A nanobody against a Clostridium head-tail connector protein

The surface we are looking at is mostly helical, with exposed hydrophobic side chains bordered by acidic residues and a polar loop. It belongs to a head-tail connector protein from Clostridium, and our binder, a nanobody of 122 residues, covers it with its three CDR loops and part of its framework.

The target sequence, possibly one domain of the protein: MTNYFRELTLNEAKKHLRVYHDEDDELIKMYINISQSLMDGLVGTNYYYNSKDVEMSKLLQLMYVADMYENSNSFVTSDTQKNKMAINILHLLSLSKPQE

The starting binder: QVQLQESGGGLVQPGGSLRLSCSASGSSGRILLMGWYRQALGKQRELVANIDSGGSTFYIDSVKGRFTISRDNAKNMVYLQMNSLKPEDTAVYFCNARALEPSGLVGLPNYWGQGTQVTVSS

A model of the two together, with the target as the first chain:
Amino acid sequence: MTNYFRELTLNEAKKHLRVYHDEDDELIKMYINISQSLMDGLVGTNYYYNSKDVEMSKLLQLMYVADMYENSNSFVTSDTQKNKMAINILHLLSLSKPQE
Amino acid sequence: QVQLQESGGGLVQPGGSLRLSCSASGSSGRILLMGWYRQALGKQRELVANIDSGGSTFYIDSVKGRFTISRDNAKNMVYLQMNSLKPEDTAVYFCNARALEPSGLVGLPNYWGQGTQVTVSS
Repeated sequence: MTNYFRELTLNEAKKHLRVYHDEDDELIKMYINISQSLMDGLVGTNYYYNSKDVEMSKLLQLMYVADMYENSNSFVTSDTQKNKMAINILHLLSLSKPQE
Repeated sequence: QVQLQESGGGLVQPGGSLRLSCSASGSSGRILLMGWYRQALGKQRELVANIDSGGSTFYIDSVKGRFTISRDNAKNMVYLQMNSLKPEDTAVYFCNARALEPSGLVGLPNYWGQGTQVTVSS
């Protein structure tokens, strides 16, 4: 089985956050690591072996990083399209099967 | 749900030290991030320090070298050792945690303590 895992890069996160300075780089790196642990704790790591699911996981990871960086509860506790998308991605990742 | 309880605030002279403690209780969920924020009179709450479950730390520039965050994962405690205190450190200090929600909700809800007053004054 091929492991397609990749880390979310700092540059990807900063582009998503629209952060154009370096002052928060270490903080954003911390949030990247936490969000990776969160996803793997919720859905396991079977999705590593499916390249489309790995890339889909990075979309979800960016949502977690943005939530932590902006220090806002509004994305987590509201009935928004963002919450519905995140729930659907988590469900799909939990059902991921290896790409053969 | 996670409940947070701070202690250790007080009145101290400039140059003095205080150690803040925060206990987390309630949910059996995993606490992934703990930290300290502060709010001075008339100002917005600001991050002071964070620590993740692996022990990696972050500090804002104004407290680096003077404040140390640490945690005891077995006791679900977080500490803030504050040395070389200055009048500008005067604020209410709030413990913060982000934890997995047992209900399977997306995201990491913020949990806040009630705050503990730190006053640095001669």

Every structure here is predicted, and every binding outcome is computed from those structures rather than measured. Numbering runs sequentially along each chain, not by an antibody scheme. All edits are in the binder, and each mutant is built on the current lead, the best design so far, and compared with it.

Mutant 1. The binder bearing L33E is predicted to engage the target far less tightly than the current lead does. The original leucine, in CDR1, rests against the target's I34, and with glutamate the complex cannot be modelled with confidence. The likely cost is burying a charge against a hydrocarbon side chain that cannot replace the water it loses.

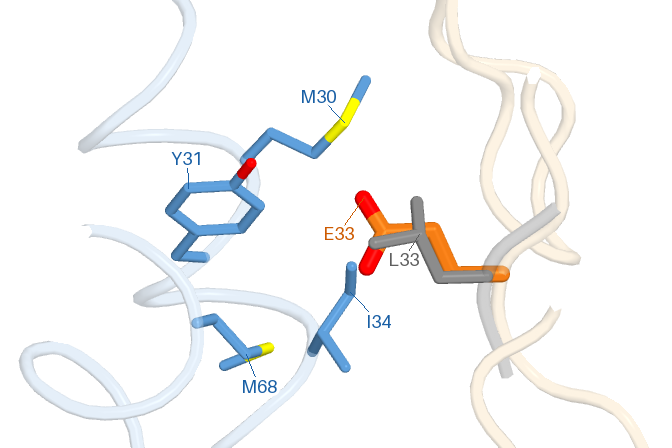
L33E, laid onto the earlier pose near target M30, Y31, I34 and M68, with the old side chain gray, the new one orange and target residues blue. Here and below, any dashes link polar atoms that lie close in one sampled model; the text goes by what most predictions agree on, which may be fewer bonds.

Mutant 2. Assuming the binder acquires D52F+R98H+G107F+P109S, the complex is expected to be much less stable. In the lead, D52 of CDR2 lies against target I34. In CDR3, R98 forms a salt bridge with target D67 and leans on M68, while G107 and P109 only graze the target. No reliable pose emerges, and we cannot single out one edit.

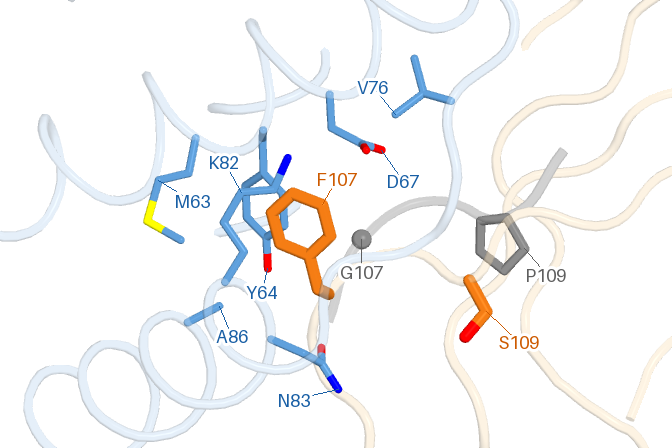
G107F and P109S, with target residues including Y64, D67, V76 and N83.

Mutant 3. With R98Q, predicted binding is essentially unaffected. Glutamine gives up the salt bridge to target D67 but still lies against M68. Elsewhere, binder L33 loses target I34, while binder V106, L108 and N110 add contacts with target N83, Y64 and N71, respectively. The salt bridge seems dispensable here, perhaps because the neighbours compensate. We keep the starting design.

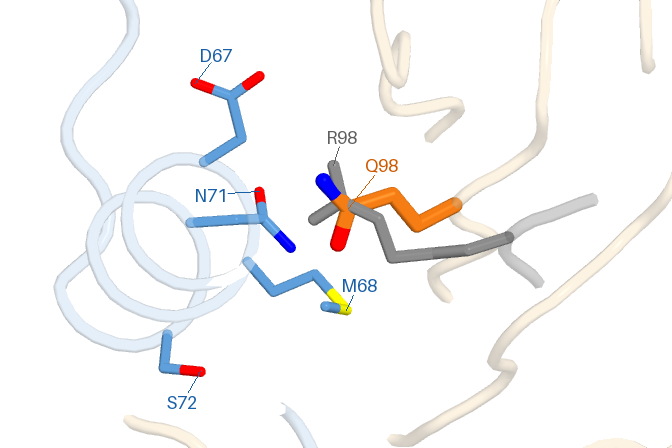
R98Q beside target D67, M68, N71 and S72.

Mutant 4. The computed consequence of L33R is greatly weakened binding. Arginine replaces the leucine that meets target I34, and no dependable pose is found. Both signs of charge have now fared badly at this position, which suggests that it needs a nonpolar side chain.

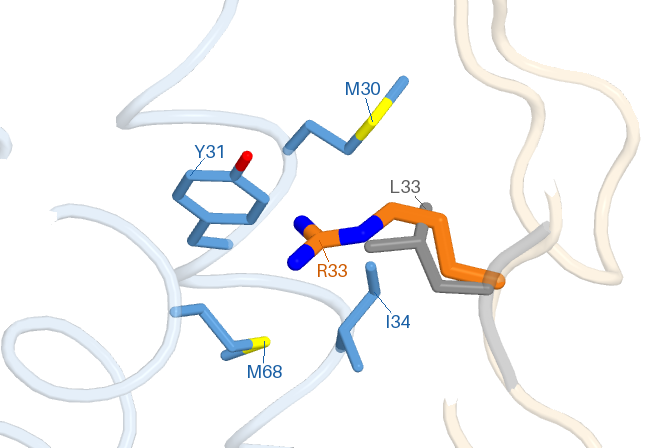
L33R, laid onto the earlier pose near target M30, Y31, I34 and M68.

Mutant 5. Judged against the current lead, D52R+R98P+L108I+N110S confers sharply diminished binding in the prediction. These edits reach the contacts with target I34, D67, M68 and L38, plus the hydrogen bonds from binder N110 to the target's loop at N71 and N73. The new pose is uncertain. Proline could distort CDR3, but the charge reversal or either remaining edit might matter as much.

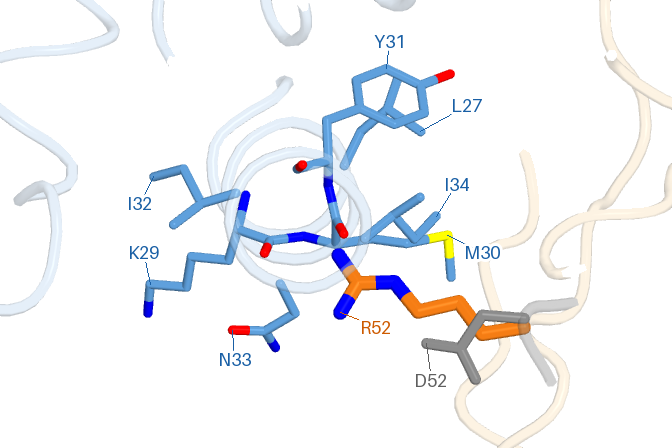
D52R, laid onto the earlier pose near target residues including M30, Y31, N33 and I34.

Mutant 6. The binder bearing F58R is predicted to hold the target less tightly than the current lead does. The phenylalanine, in CDR2, covers target L27, and the arginine version has no trustworthy pose. The target's acidic E26 is close by, but any attraction to it apparently fails to repay the loss of an aromatic face against leucine.

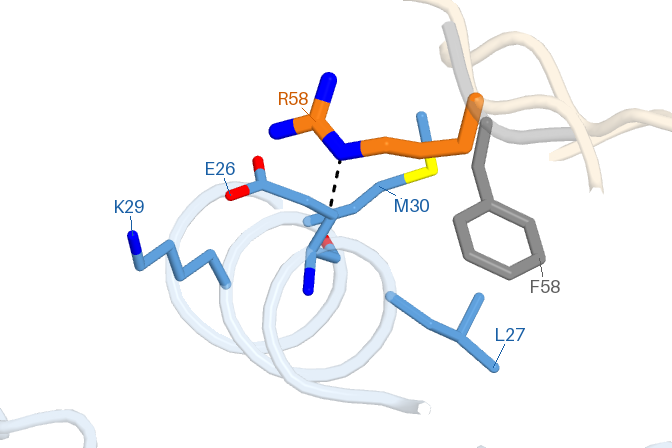
F58R near target E26, L27, K29 and M30.

Mutant 7. If the binder takes on N110Y, the modelled complex becomes less stable. This CDR3 asparagine hydrogen-bonds to target N71 and makes a backbone hydrogen bond with N73. With tyrosine, the binder cannot be placed confidently. A large ring is plausibly a poor substitute for a compact amide beside this polar loop.

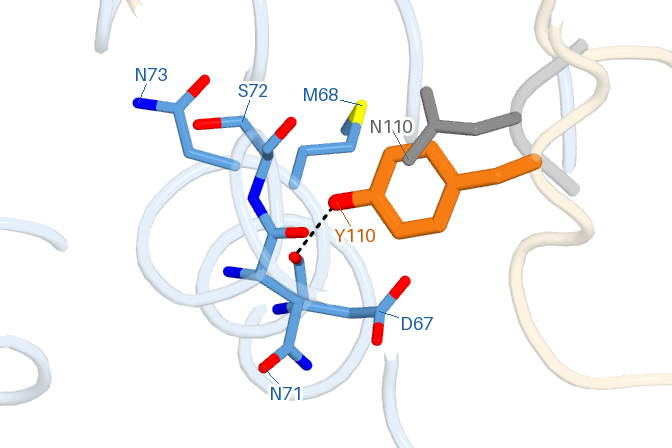
N110Y with target D67, M68, N71, S72 and N73.

Mutant 8. As for N110L, predicted binding suffers. Leucine only brushes target N71 and S74, and the hydrogen bonds at this position are gone, including the backbone one. Since leucine is close to asparagine in size, bulk alone is unlikely to explain both substitutions. The amide's hydrogen bonding is the more probable need.

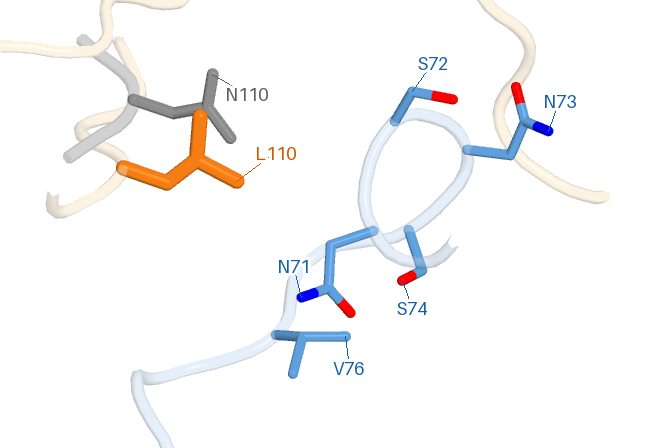
N110L against target N71, S72, N73, S74 and V76.

Mutant 9. The predicted consequence of L33N+L100I+V106I+L108V is severely weakened binding. All the original residues make hydrophobic contacts: L33 with target I34, L100 with L38 and L42, V106 with A86 and I87, and L108 with L38. No credible pose remains. A polar residue at binder position 33 is a suspect, given the earlier mutants, but the CDR3 shape changes are not tested separately.

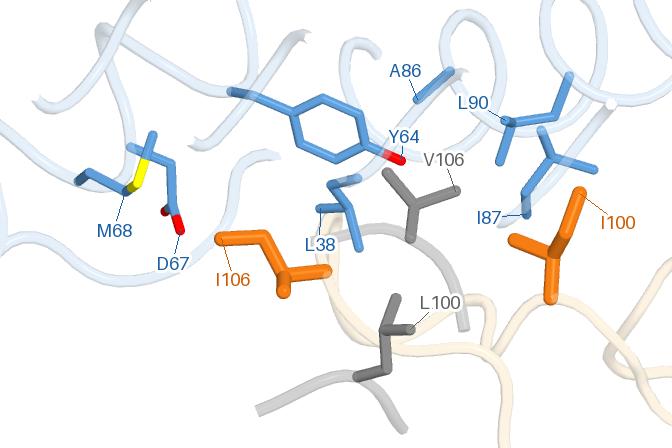
V106I and L100I, with target residues including L38, A86, I87 and L90.

Mutant 10. Compared with the current lead, F58K confers much poorer computed binding. The ring over target L27 is again removed, and again the pose is unresolved. Neither flexible, positive side chain seems able to stand in for it, though the contacts do not tell us why lysine fares worse than arginine.

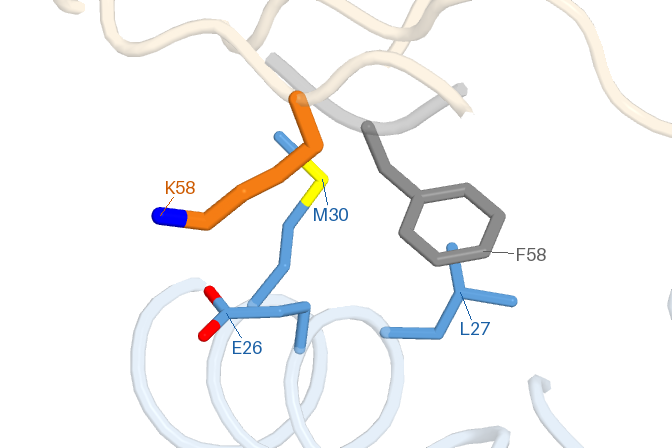
F58K near target E26, L27 and M30.

Mutant 11. The binder bearing V106R is expected to engage the target about as tightly as the current lead does. Valine sits against target A86 and I87, whereas arginine lies along N83. Binder N50 loses its hydrogen bond to target Y31, but binder R45 and R98 gain hydrogen bonds to the target's polar loop, and F58 reaches target M30. These changes may cancel, and the lead stays.

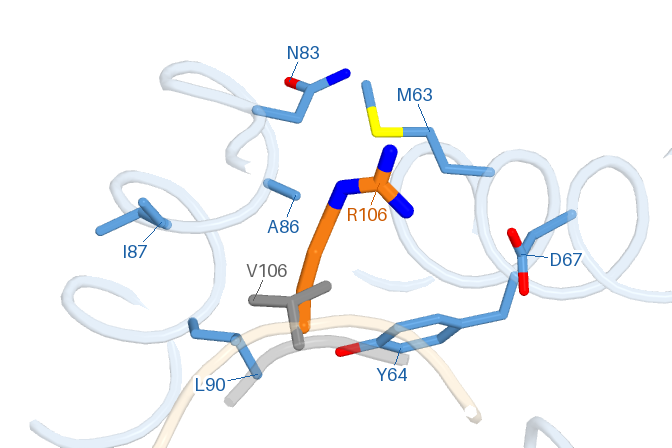
V106R among target residues including N83, A86, I87 and L90.

Mutant 12. Should the binder acquire L108R, the complex is predicted to be far less stable. This CDR3 leucine meets target L38, and with arginine the model finds no convincing arrangement. Unlike position 106, this site may leave a charged group no way out of its hydrophobic surroundings.

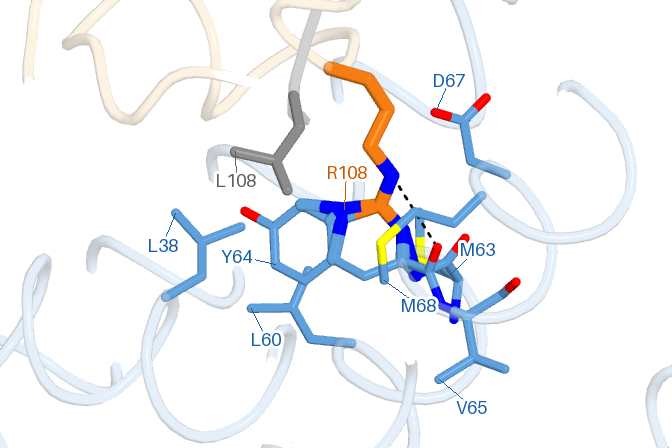
L108R among target residues including L38, Y64, D67 and M68.

Mutant 13. With G107Q, predicted binding improves. Glycine scarcely reaches target Y64, whereas glutamine rests against V76 and S78 and hydrogen-bonds to the backbone of T77. Binder L33 gains target M30, and binder R45 and L105 gain backbone hydrogen bonds with target N73 and Y64, although binder N50 loses its bond to Y31. A long polar side chain appears to use space that glycine leaves empty. This becomes the current lead.

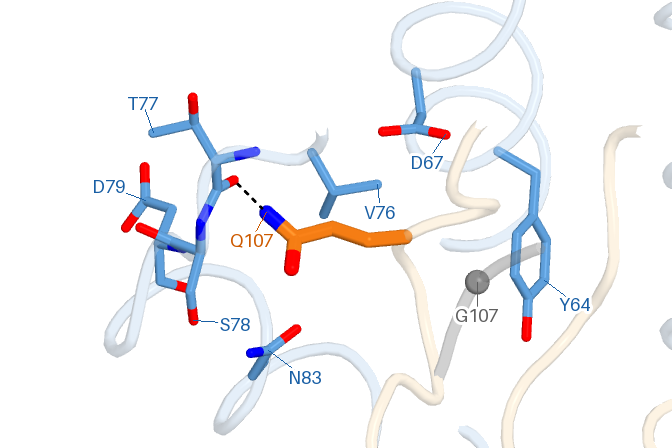
G107Q with target residues including Y64, V76, T77 and S78.

Mutant 14. The modelled consequence of R98G is weakened binding. In the new lead, R98 forms its salt bridge with target D67, lies against M68 and hydrogen-bonds to the backbone of both. Glycine makes no lasting contact, and binder Y37 and R45 lose their bonds to the target's loop, despite gains at binder L100 and V106. Glutamine was tolerated in the starting design, so reaching target M68 may matter more than charge. Glycine may also loosen CDR3.

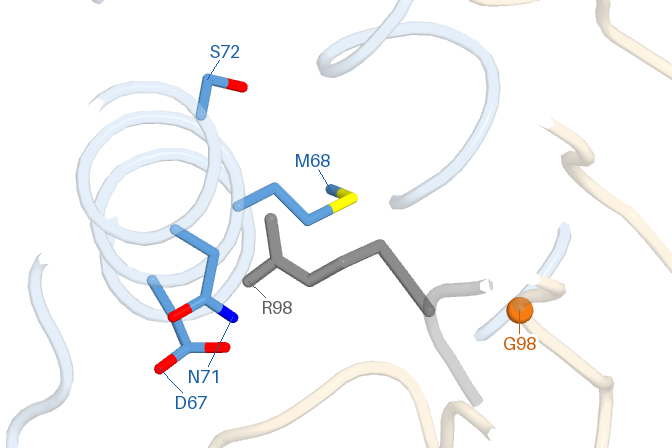
R98G beside target D67, M68, N71 and S72.

Mutant 15. Judged against the current lead, L32V confers improved predicted binding. In CDR1, leucine touches target I34 and L38, while valine keeps only I34, and binder L105 also loses target L90. The contacts do not explain the gain, though a smaller side chain might let the loop settle more comfortably. We carry L32V forward with G107Q.

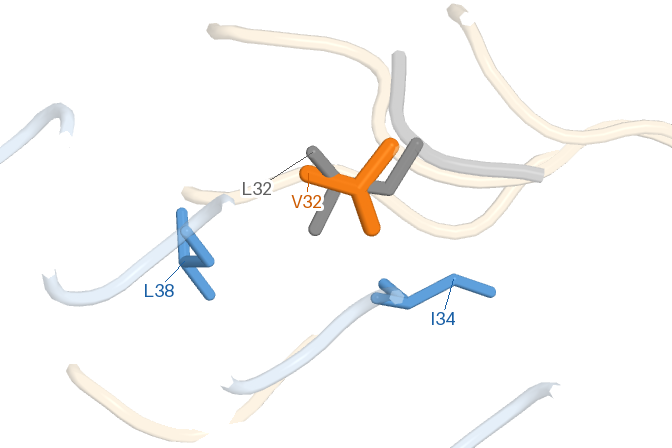
L32V next to target I34 and L38.

Mutant 16. The binder bearing Q107R is predicted to engage the target about as tightly as the current lead does. In this lead, glutamine lies against target D67 and S78 and hydrogen-bonds to the backbone of S78 and D79. Arginine instead forms a salt bridge with D67 and touches T80. It looks like an even exchange of polar contacts, and glutamine stays.

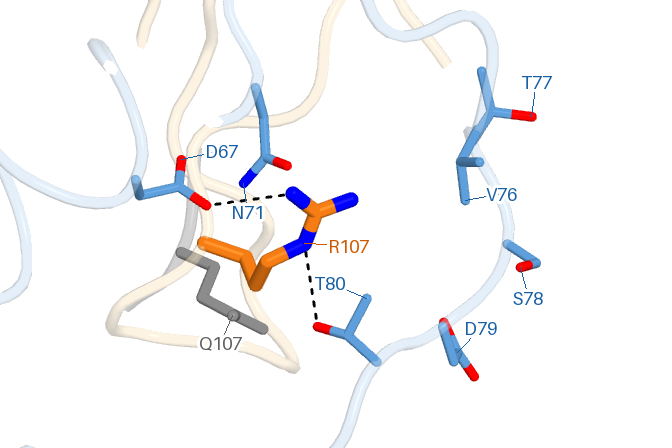
Q107R with target residues including D67, S78, D79 and T80.

Mutant 17. Assuming the binder acquires F58Y+G104L+Q107R+P109Y, the complex is expected to be more stable. Y58 keeps the ring against target E26 and L27, and L104, like the glycine before it, hardly meets the target. R107 lies against target M63 and F75, pairs with D67 and hydrogen-bonds to N83. Y109 rests on target N73 and V76, where proline only skimmed T77. Binder Y37 switches from target S72 to N71, and binder N50 regains its bond to Y31. Q107R alone changed little, so the gain presumably needs at least one of its companions. All four edits enter the lead.

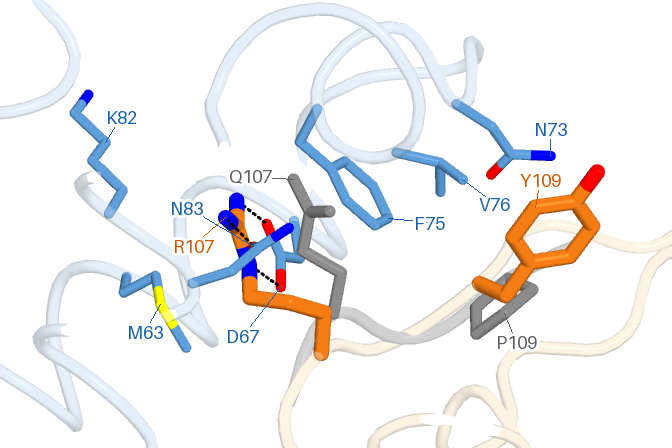
Q107R and P109Y, with target residues including M63, D67, N73, F75, V76 and N83.

Mutant 18. With R107Y, predicted binding suffers badly. Tyrosine touches target V76 but gives up the salt bridge to D67, the hydrogen bond to N83 and the contacts with M63 and F75. Binder R98 takes over the salt bridge, while it and binder Y37 lose their hydrogen bonds to target N71. Since glutamine and arginine both serve at position 107, a rigid ring probably lacks the flexibility to reach polar partners. R107 stays.

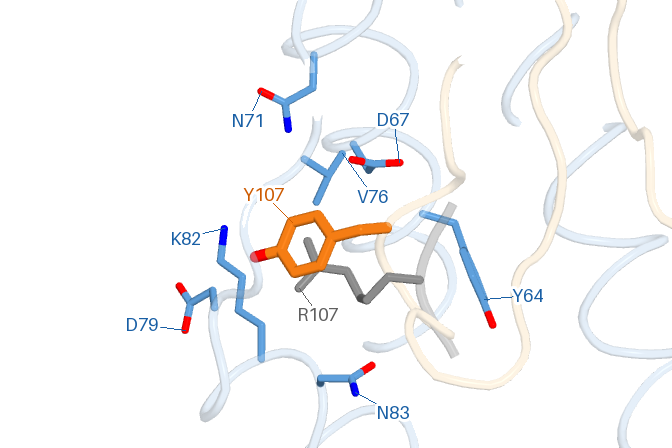
R107Y with target residues including D67, N71, V76 and N83.

The best design overall is mutant 17, which differs from the start by L32V+F58Y+G104L+G107R+P109Y. It is predicted to bind far better than the starting binder, and its interface is modelled with confidence.

Its sequence: QVQLQESGGGLVQPGGSLRLSCSASGSSGRIVLMGWYRQALGKQRELVANIDSGGSTYYIDSVKGRFTISRDNAKNMVYLQMNSLKPEDTAVYFCNARALEPSLLVRLYNYWGQGTQVTVSS

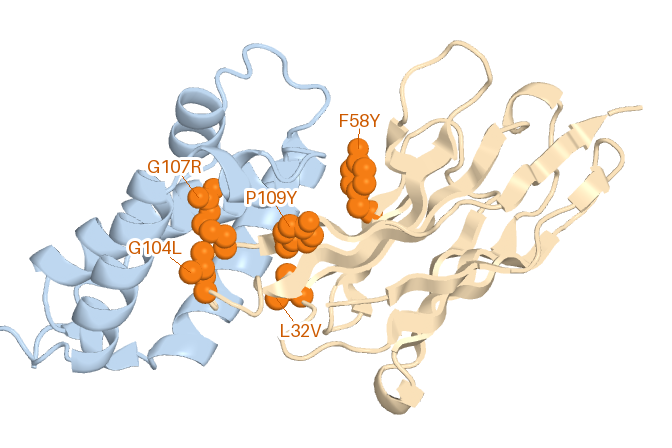
The whole final complex, with the target pale blue, the binder pale orange and the side chains that differ from the start as orange spheres.

So what does this target want from a binder? On its hydrophobic helices, the predictions favor leucine at binder position 33 against target M30, Y31 and I34, the smaller valine at 32, and an aromatic ring at 58 over target L27. Binder L108 covers target L38, Y64 and M68. Binder L100 and V106 extend the nonpolar contact, although 106 tolerates arginine and 100 is never tested alone.

Along the target's polar edge, the predictions favor a long, flexible hydrogen-bonding side chain at binder position 107, either glutamine or arginine. They also favor arginine or glutamine at 98 to reach target M68, and asparagine at 110 for target N71 and N73. Tyrosine at 109 adds contact with target V76, though its own contribution is unproven.

What they disfavor is charge at binder position 33, positive charge at 58 or 108, glycine at 98, tyrosine at 107, and leucine or tyrosine at 110.